Mutations in a minibinder against plant Mediator subunit 11

The target is Mediator of RNA polymerase II transcription subunit 11, from Mesangiospermae.

Target sequence: MASQFGPRISSVNSMDSQSQNTSLQRLHHVEKRIIRVLELAGGIMDELSNSTGPRVEVVNSHCREFMQSIKDIQVTLREEIKSACEYRPFEKCDYSSRIANEICCKKLEYVIEQLDSMKQSIEQYHNAV

Starting binder sequence: PSDEEEEEEIDKLILYILKEVAIKLIQHTAKLIKKKYEEALENGDEEALEKVLEYIEELKALIYRLAEADNDEAVEIFLELIKFYMKIKN

This is the structural model for those sequences.
Amino acid sequence: MASQFGPRISSVNSMDSQSQNTSLQRLHHVEKRIIRVLELAGGIMDELSNSTGPRVEVVNSHCREFMQSIKDIQVTLREEIKSACEYRPFEKCDYSSRIANEICCKKLEYVIEQLDSMKQSIEQYHNAV
Amino acid sequence: PSDEEEEEEIDKLILYILKEVAIKLIQHTAKLIKKKYEEALENGDEEALEKVLEYIEELKALIYRLAEADNDEAVEIFLELIKFYMKIKN
Repeated sequence: MASQFGPRISSVNSMDSQSQNTSLQRLHHVEKRIIRVLELAGGIMDELSNSTGPRVEVVNSHCREFMQSIKDIQVTLREEIKSACEYRPFEKCDYSSRIANEICCKKLEYVIEQLDSMKQSIEQYHNAV
Repeated sequence: PSDEEEEEEIDKLILYILKEVAIKLIQHTAKLIKKKYEEALENGDEEALEKVLEYIEELKALIYRLAEADNDEAVEIFLELIKFYMKIKN
């Protein structure tokens, strides 16, 4: 068995370079889809605020595209894992995700406080009768 | 790093995006509930105030669910928030 494995299929560097270029293309695609997800979410919220009432067909169309865009992000990022890229662009994101999760919890706590303030005001209104 | 660890990080990114979008809708829904509360007070409408209390508890329940949600639950909660908002607006 001779060989030099083609060798190594055009060399390891060539294979690594090709894999890295494909990985960059997937990251650019993911970035564009994240932007699209945010645009769709904004469009949904704008339609919900429509002064003549939400158009259900528009909301449903945006929700469908929103869910498809989330799925596309998942598929693209999982293909990145399968390409055997040993450097994940989101290792720093895991740290950022923990910080972002704390910020999300803080935002939700603030909304809860506002809702509870309203509830307390209603209870005082009833008692003041 | 294992495939499970890498998929976990992808799921965390997607969950962050879903939570941020859902939080925006929660904030909009809370503003709508506040508007309904202010209208009910101005009109002295006790029945509307009882509806506001119901909306407050329903939104709080969705908020608590979102705080502990995985990706599939977060999508479900986002869709429920949309339906809830449309219910209140009408």

Every structure described here is modelled, and every effect on binding comes from a calculation rather than a measurement.

The first mutant alters the binder's first helix, with threonine in place of Glu6, lysine in place of Ile10 and lysine in place of Tyr16. On the target, Glu6 rests against Ile81 and Arg88, Ile10 against Leu77, Arg78 and Ile81, and Tyr16 against Ala100 and Cys104. Predicted affinity falls, and the starting design remains the baseline. Thr6 keeps only Ile81, Lys10 keeps only Leu77, and Lys16 hardly reaches Ala100. Salt bridges to the target's Arg78 and Lys107 also disappear. Lysine is probably a poor cover for these largely nonpolar patches.

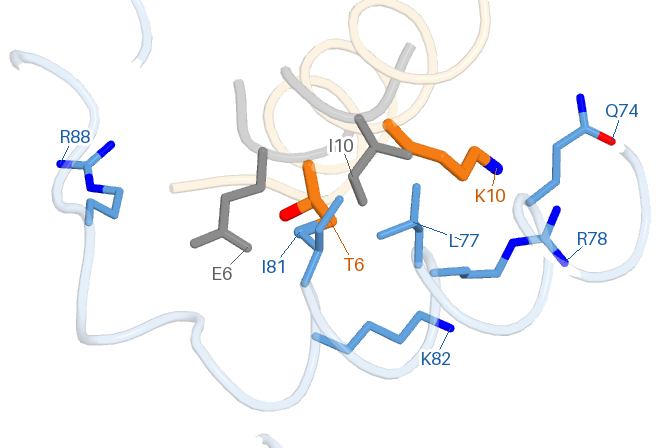
Lysine in place of Ile10 and threonine in place of Glu6 near the target's Leu77, Arg78 and Ile81, with old side chains gray, new ones orange and target residues blue. Dashes in these pictures mark polar contacts in a single prediction; some don't hold up in repeat predictions, and the text doesn't count them.

The next has methionine in place of Val21, tryptophan in place of Glu46 and tyrosine in place of Ile56. Val21 sits against the target's Ala41 and Phe66, Glu46 grazes its Tyr125 and His126, and Ile56 lies on its Leu115, Met118 and Lys119. The mutant is far less likely to bind, by the model, which finds no reliable placement for it. All three side chains grow, so crowding at the closely fitted positions 21 and 56 is plausible.

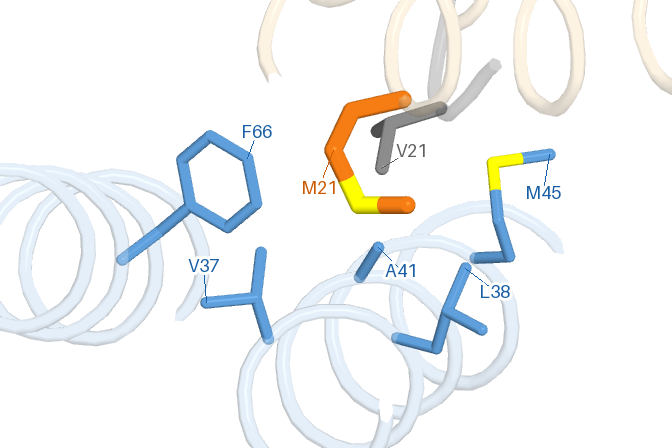
Methionine in place of Val21, with the target's Ala41, Met45 and Phe66.

Glycine in place of Glu6, which touches the target's Ile81 and Arg88, is paired with proline in place of Leu13, which brushes its Leu77. The modelled interface deteriorates. Neither new residue holds a lasting contact with the target. Glycine loosens a helix, and proline within one removes a backbone hydrogen bond, so the first helix may be destabilized.

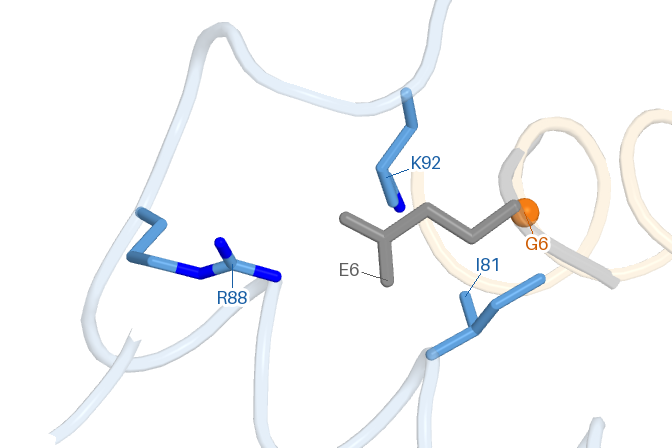
Glycine in place of Glu6, with the target's Ile81, Arg88 and Lys92.

In the same helix, another mutant carries phenylalanine in place of Tyr16, methionine in place of His28 and glycine in place of Lys34. The old residues meet the target at Ala100 and Cys104, at Met45, and at Met118, respectively. This mutant comes out ahead in the prediction and becomes the baseline. Phe16 and Met28 keep their predecessors' partners, while Gly34 nearly lets go of Met118. Shedding a hydroxyl and an imidazole may suit these nonpolar surfaces, although no mutation can be credited alone.

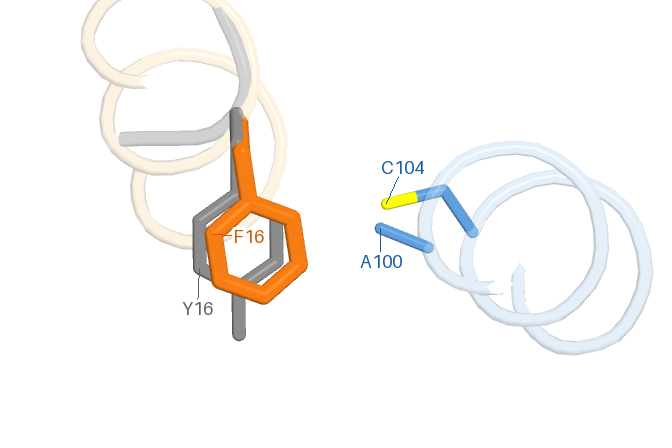
Phenylalanine in place of Tyr16, with the target's Ala100 and Cys104.

Valine in place of Ile26 shortens a side chain lying on the target's Val111, and aspartate in place of Val75 puts a charge in the third helix, against the target's Met67. The pair is predicted to be neutral, and the baseline stands. Both contacts survive, and the binder's Asp11 gains a hydrogen bond to the target's Gln74. Position 75 may be exposed enough to keep a carboxylate in water.

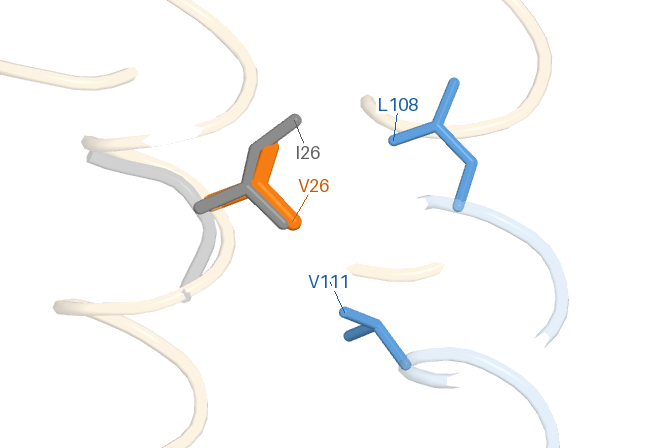
Valine in place of Ile26, with the target's Leu108 and Val111.

A further mutant has arginine in place of Lys24, lysine in place of Leu53 and tyrosine in place of Phe78. Lys24 touches the target's Met45, Leu53 its Lys119 and Ile122, and Phe78 its Ile44 and Phe66. Predicted affinity holds about level, and none is adopted. Arg24 and Tyr78, both conservative changes, keep the same partners. Lys53 stays on Ile122 and forms a salt bridge with the target's Glu123, perhaps offsetting the loss of leucine.

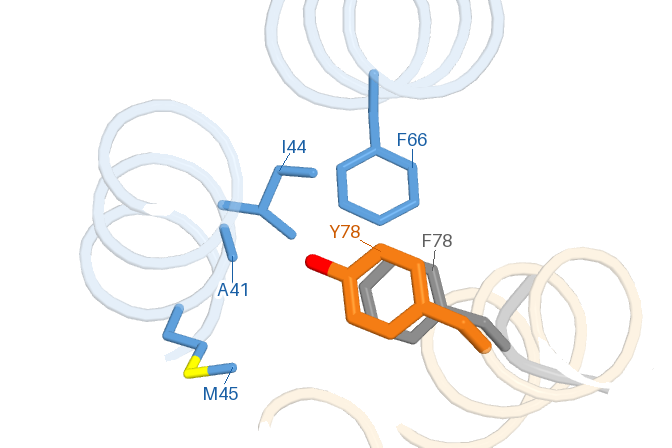
Tyrosine in place of Phe78, with the target's Ile44 and Phe66.

Next come glutamine in place of Lys12, phenylalanine in place of Lys24 and phenylalanine in place of Tyr64, at positions resting on the target's Ser97, Met45 and Ile112, respectively. The combination is predicted to be deleterious. Phe24 still meets Met45, but Gln12 and Phe64 draw away from their partners. Looser packing could be responsible, as could removal of the positive charge near the target's Asp94, with which Lys12 pairs in the starting design.

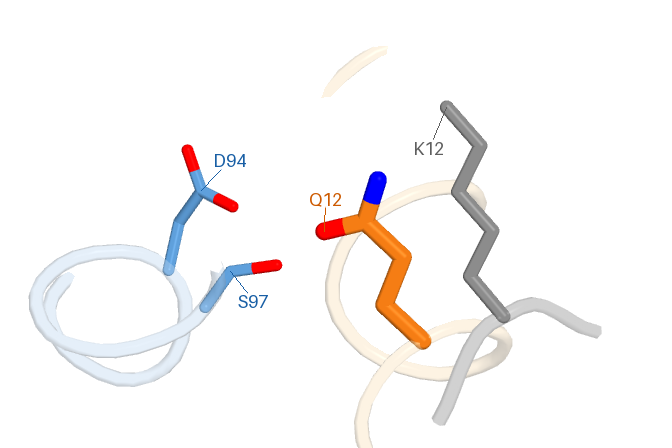
Glutamine in place of Lys12, with the target's Asp94 and Ser97.

At opposite ends of the first helix, tyrosine in place of Glu6 and methionine in place of Leu41 alter the contacts with the target's Ile81 and Tyr125. The mutant finishes level with the baseline in the prediction and is not kept. Each new side chain takes over the old contact, suggesting that these peripheral sites have room for different shapes.

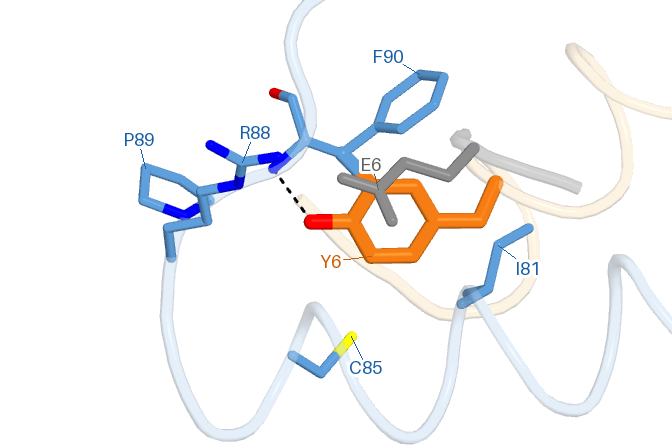
Tyrosine in place of Glu6, with the target's Ile81, Arg88 and Phe90.

The following mutant has glutamine in place of Phe16, tryptophan in place of Met28 and isoleucine in place of Ala30. Phe16 covers the target's Ala100 and Cys104, Met28 lies on its Met45, and Ala30 only skims its Val111, Leu115 and Met118. Predicted affinity falls sharply. Gln16 loses Cys104, while Trp28 extends to the target's Ser49 and Ile30 presses on Val111 and Leu115. Elsewhere, contacts with the target's Leu48, Leu108 and Ile122 are lost. The added bulk may wedge the helices apart, and a polar residue at 16 may add to the cost.

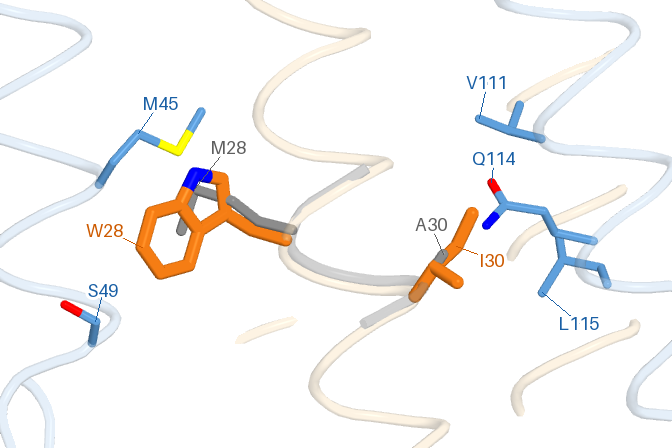
Isoleucine in place of Ala30 and tryptophan in place of Met28, with the target's Met45, Ser49, Val111 and Leu115.

In the binder's second helix, leucine in place of Val52 and tyrosine in place of Leu66 enlarge residues that lie on the target's Ile122 and Leu108. The modelled interface deteriorates greatly. Leu52 scarcely reaches Ile122, and Tyr66 makes no persistent target contact. Since larger side chains give less contact, they probably fit badly among the surrounding helices.

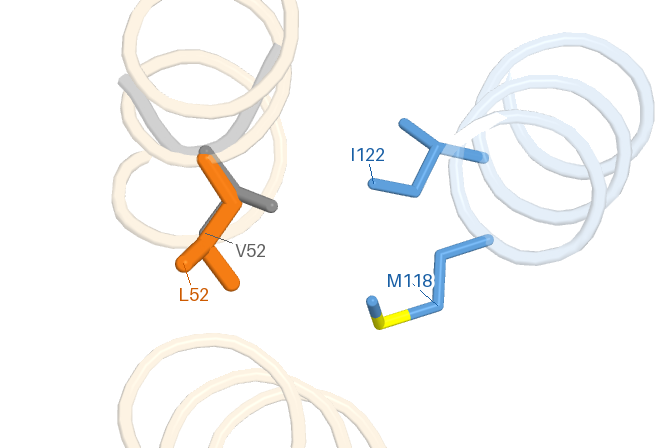
Leucine in place of Val52, with the target's Met118 and Ile122.

Glycine in place of Lys60 is combined with lysine in place of Ile82. Lys60 lies across the target's Ile112 and forms a salt bridge with its Asp116, though close to its like-charged Lys119. Ile82 nestles among the target's Ile44, Leu48 and Cys63. This mutant comes out far behind in the prediction. Gly60 gives up the salt bridge and most of the packing, while Lys82 leaves Ile44 and lies against Leu48, Val59 and Cys63. Either the missing side chain or the charge in a hydrophobic pocket could explain the result.

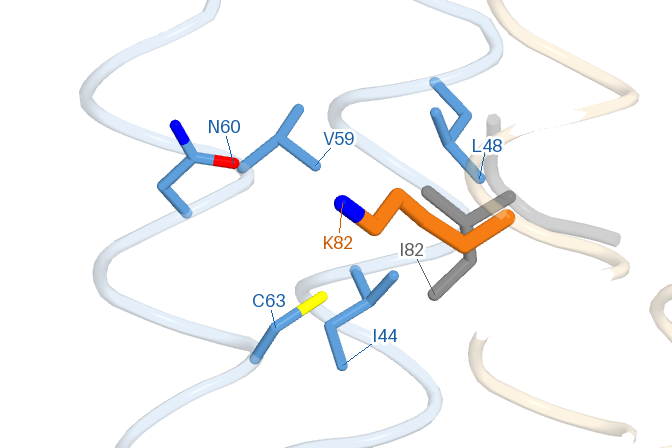
Lysine in place of Ile82, with the target's Ile44, Leu48, Val59 and Cys63.

Leucine in place of Ile17, which lightly touches the target's Ile34 and Val37, accompanies lysine in place of Leu53, which rests on its Lys119 and Ile122. Predicted affinity is essentially unchanged, as is the baseline. Leu17 settles against the target's Val37 and Leu38, and Lys53 retains Ile122, this time without a salt bridge. The hydrocarbon stem of lysine may be enough to stand in for leucine here.

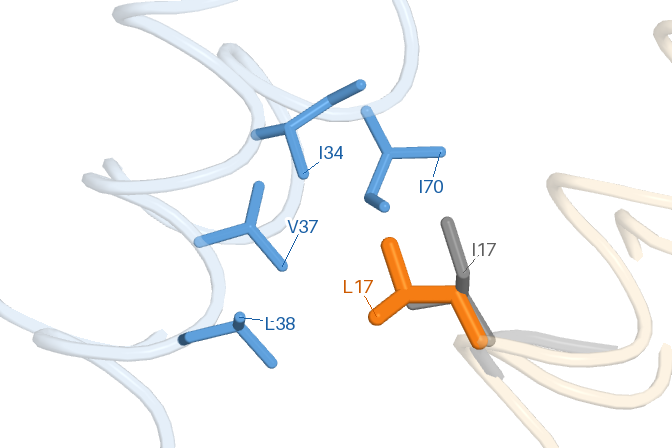
Leucine in place of Ile17, with the target's Ile34, Val37 and Leu38.

Another mutant brings methionine in place of Asp3, arginine in place of Val21 and tyrosine in place of Leu66. Asp3 grazes the target's Ile81, Val21 sits on its Ala41, and Leu66 on its Leu108. The set is predicted to be strongly deleterious. Met3 makes only glancing contacts, Arg21 remains at Ala41, and Tyr66 again loses touch with the target. The binder's Lys89 also loses its hydrogen bonds to the target backbone at Leu48 and Asn50. Positions 21 and 66 both seem intolerant of bulk, though neither is tested alone.

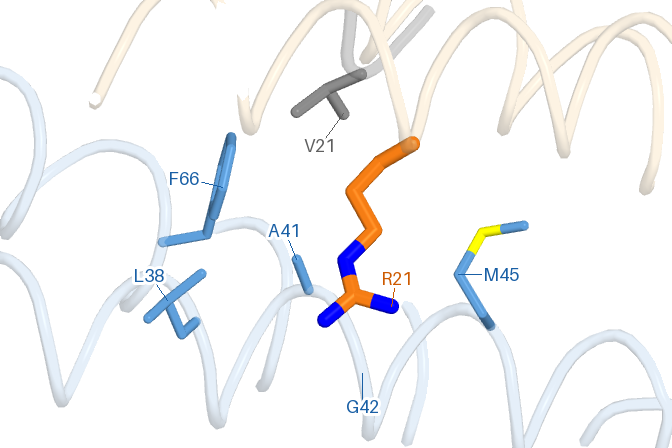
Arginine in place of Val21, with the target's Leu38, Ala41, Met45 and Phe66.

Three acidic residues change with histidine in place of Glu9, aspartate in place of Glu50 and histidine in place of Glu57. Glu9 and Glu50 brush the target's Cys93 and His126, and Glu57 forms a salt bridge with its Lys119. The effect is predicted to be neutral, so the baseline is retained. Neither histidine engages the target consistently, but Asp50 forms a hydrogen bond with His126. The salt bridge may be worth little, or the new bond may compensate.

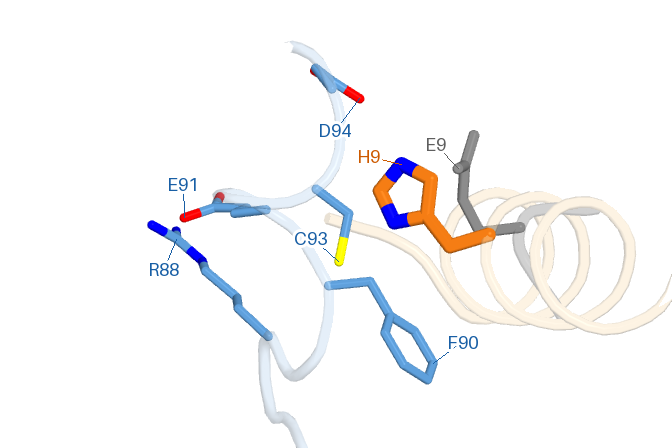
Histidine in place of Glu9, with the target's Arg88, Cys93 and Asp94.

Isoleucine in place of Phe16 and valine in place of Ile17 shrink two neighbors, the former on the target's Ala100 and Cys104, the latter loosely against its Ile34 and Val37. The mutant is about as likely to bind, by the model, and is set aside. Ile16 shifts to the target's Ser97 and Ala100, and Val17 remains in light contact. Given the outcomes with lysine and glutamine, position 16 appears to need nonpolar character more than an aromatic ring.

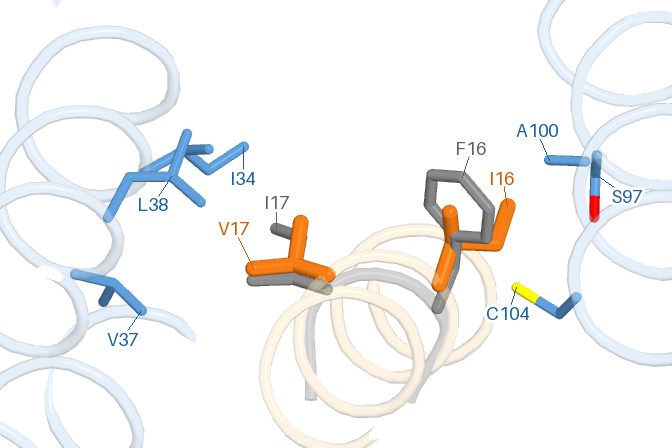
Isoleucine in place of Phe16 and valine in place of Ile17, with the target's Ile34, Val37, Ser97, Ala100 and Cys104.

Phenylalanine in place of Glu6, beside the target's Ile81, is joined by tyrosine in place of Phe78, against its Ile44 and Phe66. The pair comes out behind in the prediction. Both new rings keep those partners, so the contacts do not explain the decline. Tyr78, and an aromatic residue at position 6, have each appeared in a mutant predicted to be neutral.

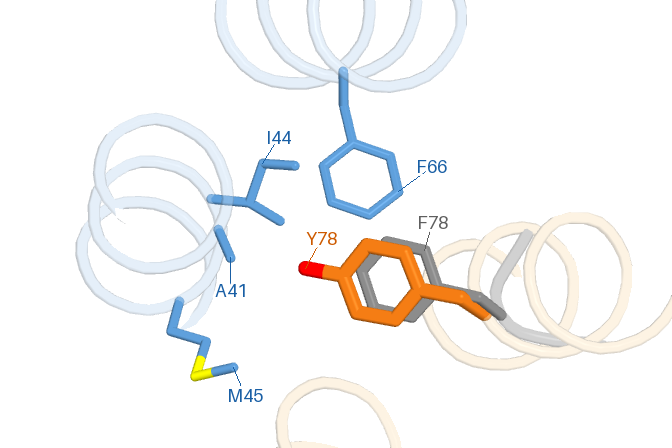
Tyrosine in place of Phe78, with the target's Ala41, Ile44, Met45 and Phe66.

Asparagine in place of Asp3 and proline in place of Asn71 alter residues that only skim the target, at Ile81 and Gln74. Predicted affinity rises, and this mutant becomes the baseline. The new residues touch the target just as lightly, leaving no evident explanation at the interface. One possibility is that Pro71 steadies the start of the third helix, where proline fits much better than in mid-helix.

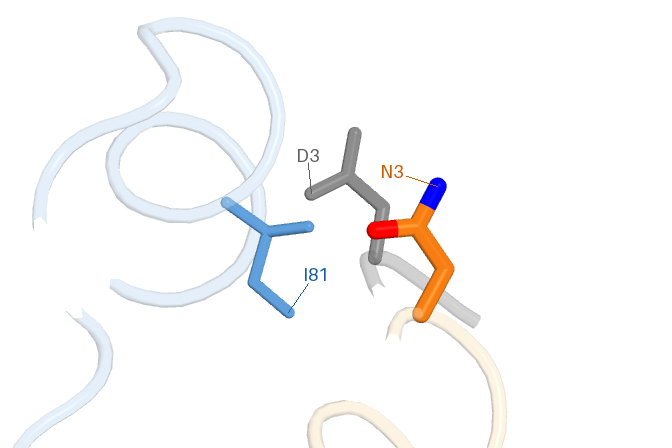
Asparagine in place of Asp3, with the target's Ile81.

The next mutant has glutamine in place of Ile14, glutamate in place of Lys60 and phenylalanine in place of Ile82. Ile14 rests on the target's Ile73 and Gln74, and Ile82 on its Ile44 and Leu48, while Lys60 crosses its Ile112 and Leu115 and pairs with its Asp116. Predicted affinity falls steeply. Gln14 forms a hydrogen bond with Gln74 but leaves Ile73. Glu60 gains a salt bridge to the target's Lys119 but now sits near the like charge of Asp116. Phe82 has no stable target contact, suggesting that the ring does not fit the pocket. The new polar interactions apparently cannot repay these losses.

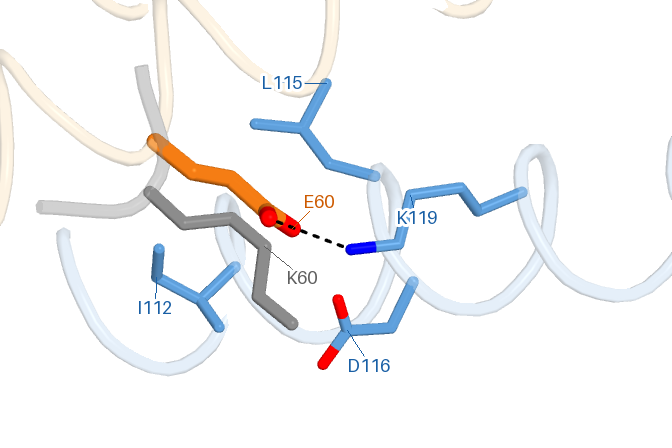
Glutamate in place of Lys60, with the target's Ile112, Leu115, Asp116 and Lys119.

Lysine in place of Ile33, lysine in place of Ile63 and glycine in place of Asp72 together touch all three binder helices. Ile33 lies on the target's Met118 and Ile63 among its Leu108, Val111 and Ile112, whereas Asp72 has no regular partner. The mutant is much less likely to bind, by the model, and no trustworthy arrangement of the complex emerges. The probable cause is that two charges are forced onto the target's hydrophobic stripe.

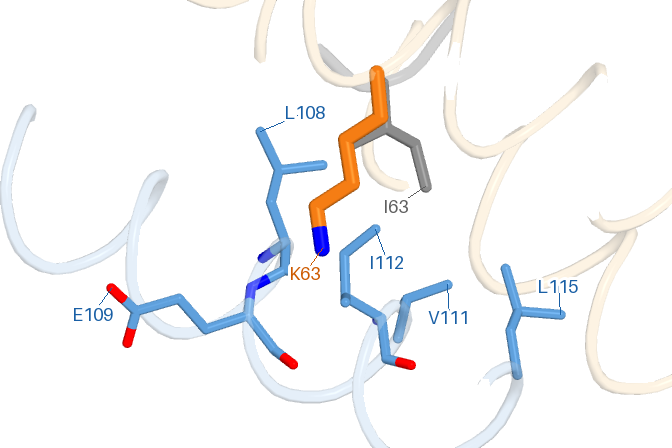
Lysine in place of Ile63, laid onto the baseline's pose, with the target's Leu108, Val111 and Ile112.

The best design overall is therefore the baseline carrying Asn3, Phe16, Met28, Gly34 and Pro71. It comes out far ahead of the starting design in the prediction, and its interface is modelled with confidence.

Final binder sequence: PSNEEEEEEIDKLILFILKEVAIKLIQMTAKLIGKKYEEALENGDEEALEKVLEYIEELKALIYRLAEADPDEAVEIFLELIKFYMKIKN

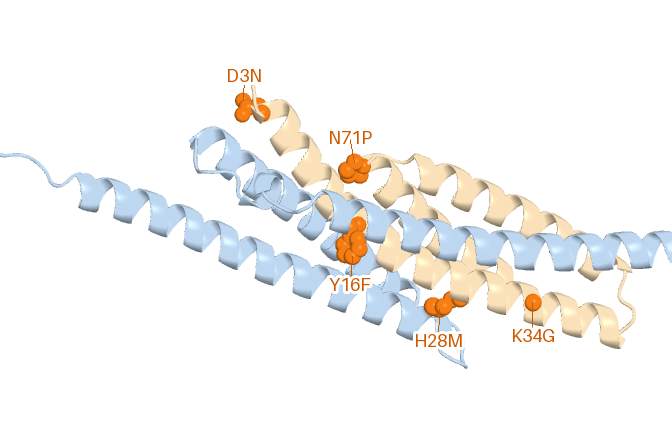
The whole final complex, with the target pale blue, the binder pale orange and side chains that differ from the start as orange spheres.

For this target, the predictions favor closely fitted nonpolar side chains along two helical surfaces. On one, the binder's Phe16, Ile23, Ile33, Tyr37, Val52, Ile56 and Ile63 follow the target from Ala100 through Leu108, Val111, Leu115 and Met118 to Ile122. On the other, the binder's Ile10, Ile14, Val21, Met28, Phe78 and Ile82 cover a patch that includes the target's Ala41, Ile44, Met45, Leu48, Phe66, Ile73 and Leu77. Because mutations come in groups, the preference at any one position is an inference.

The model favors phenylalanine or isoleucine at binder position 16, small residues at 21 and 30, valine at 52, leucine at 66, and isoleucine at 33, 56, 63 and 82. Lysine at 60, which both packs and pairs with the target's Asp116, also appears worth keeping. Position 17 accepts several aliphatic shapes, and positions 53, 57 and 75 tolerate changes of charge. The predictions disfavor charges on the hydrophobic surfaces, extra bulk at snug sites and proline in the middle of a helix.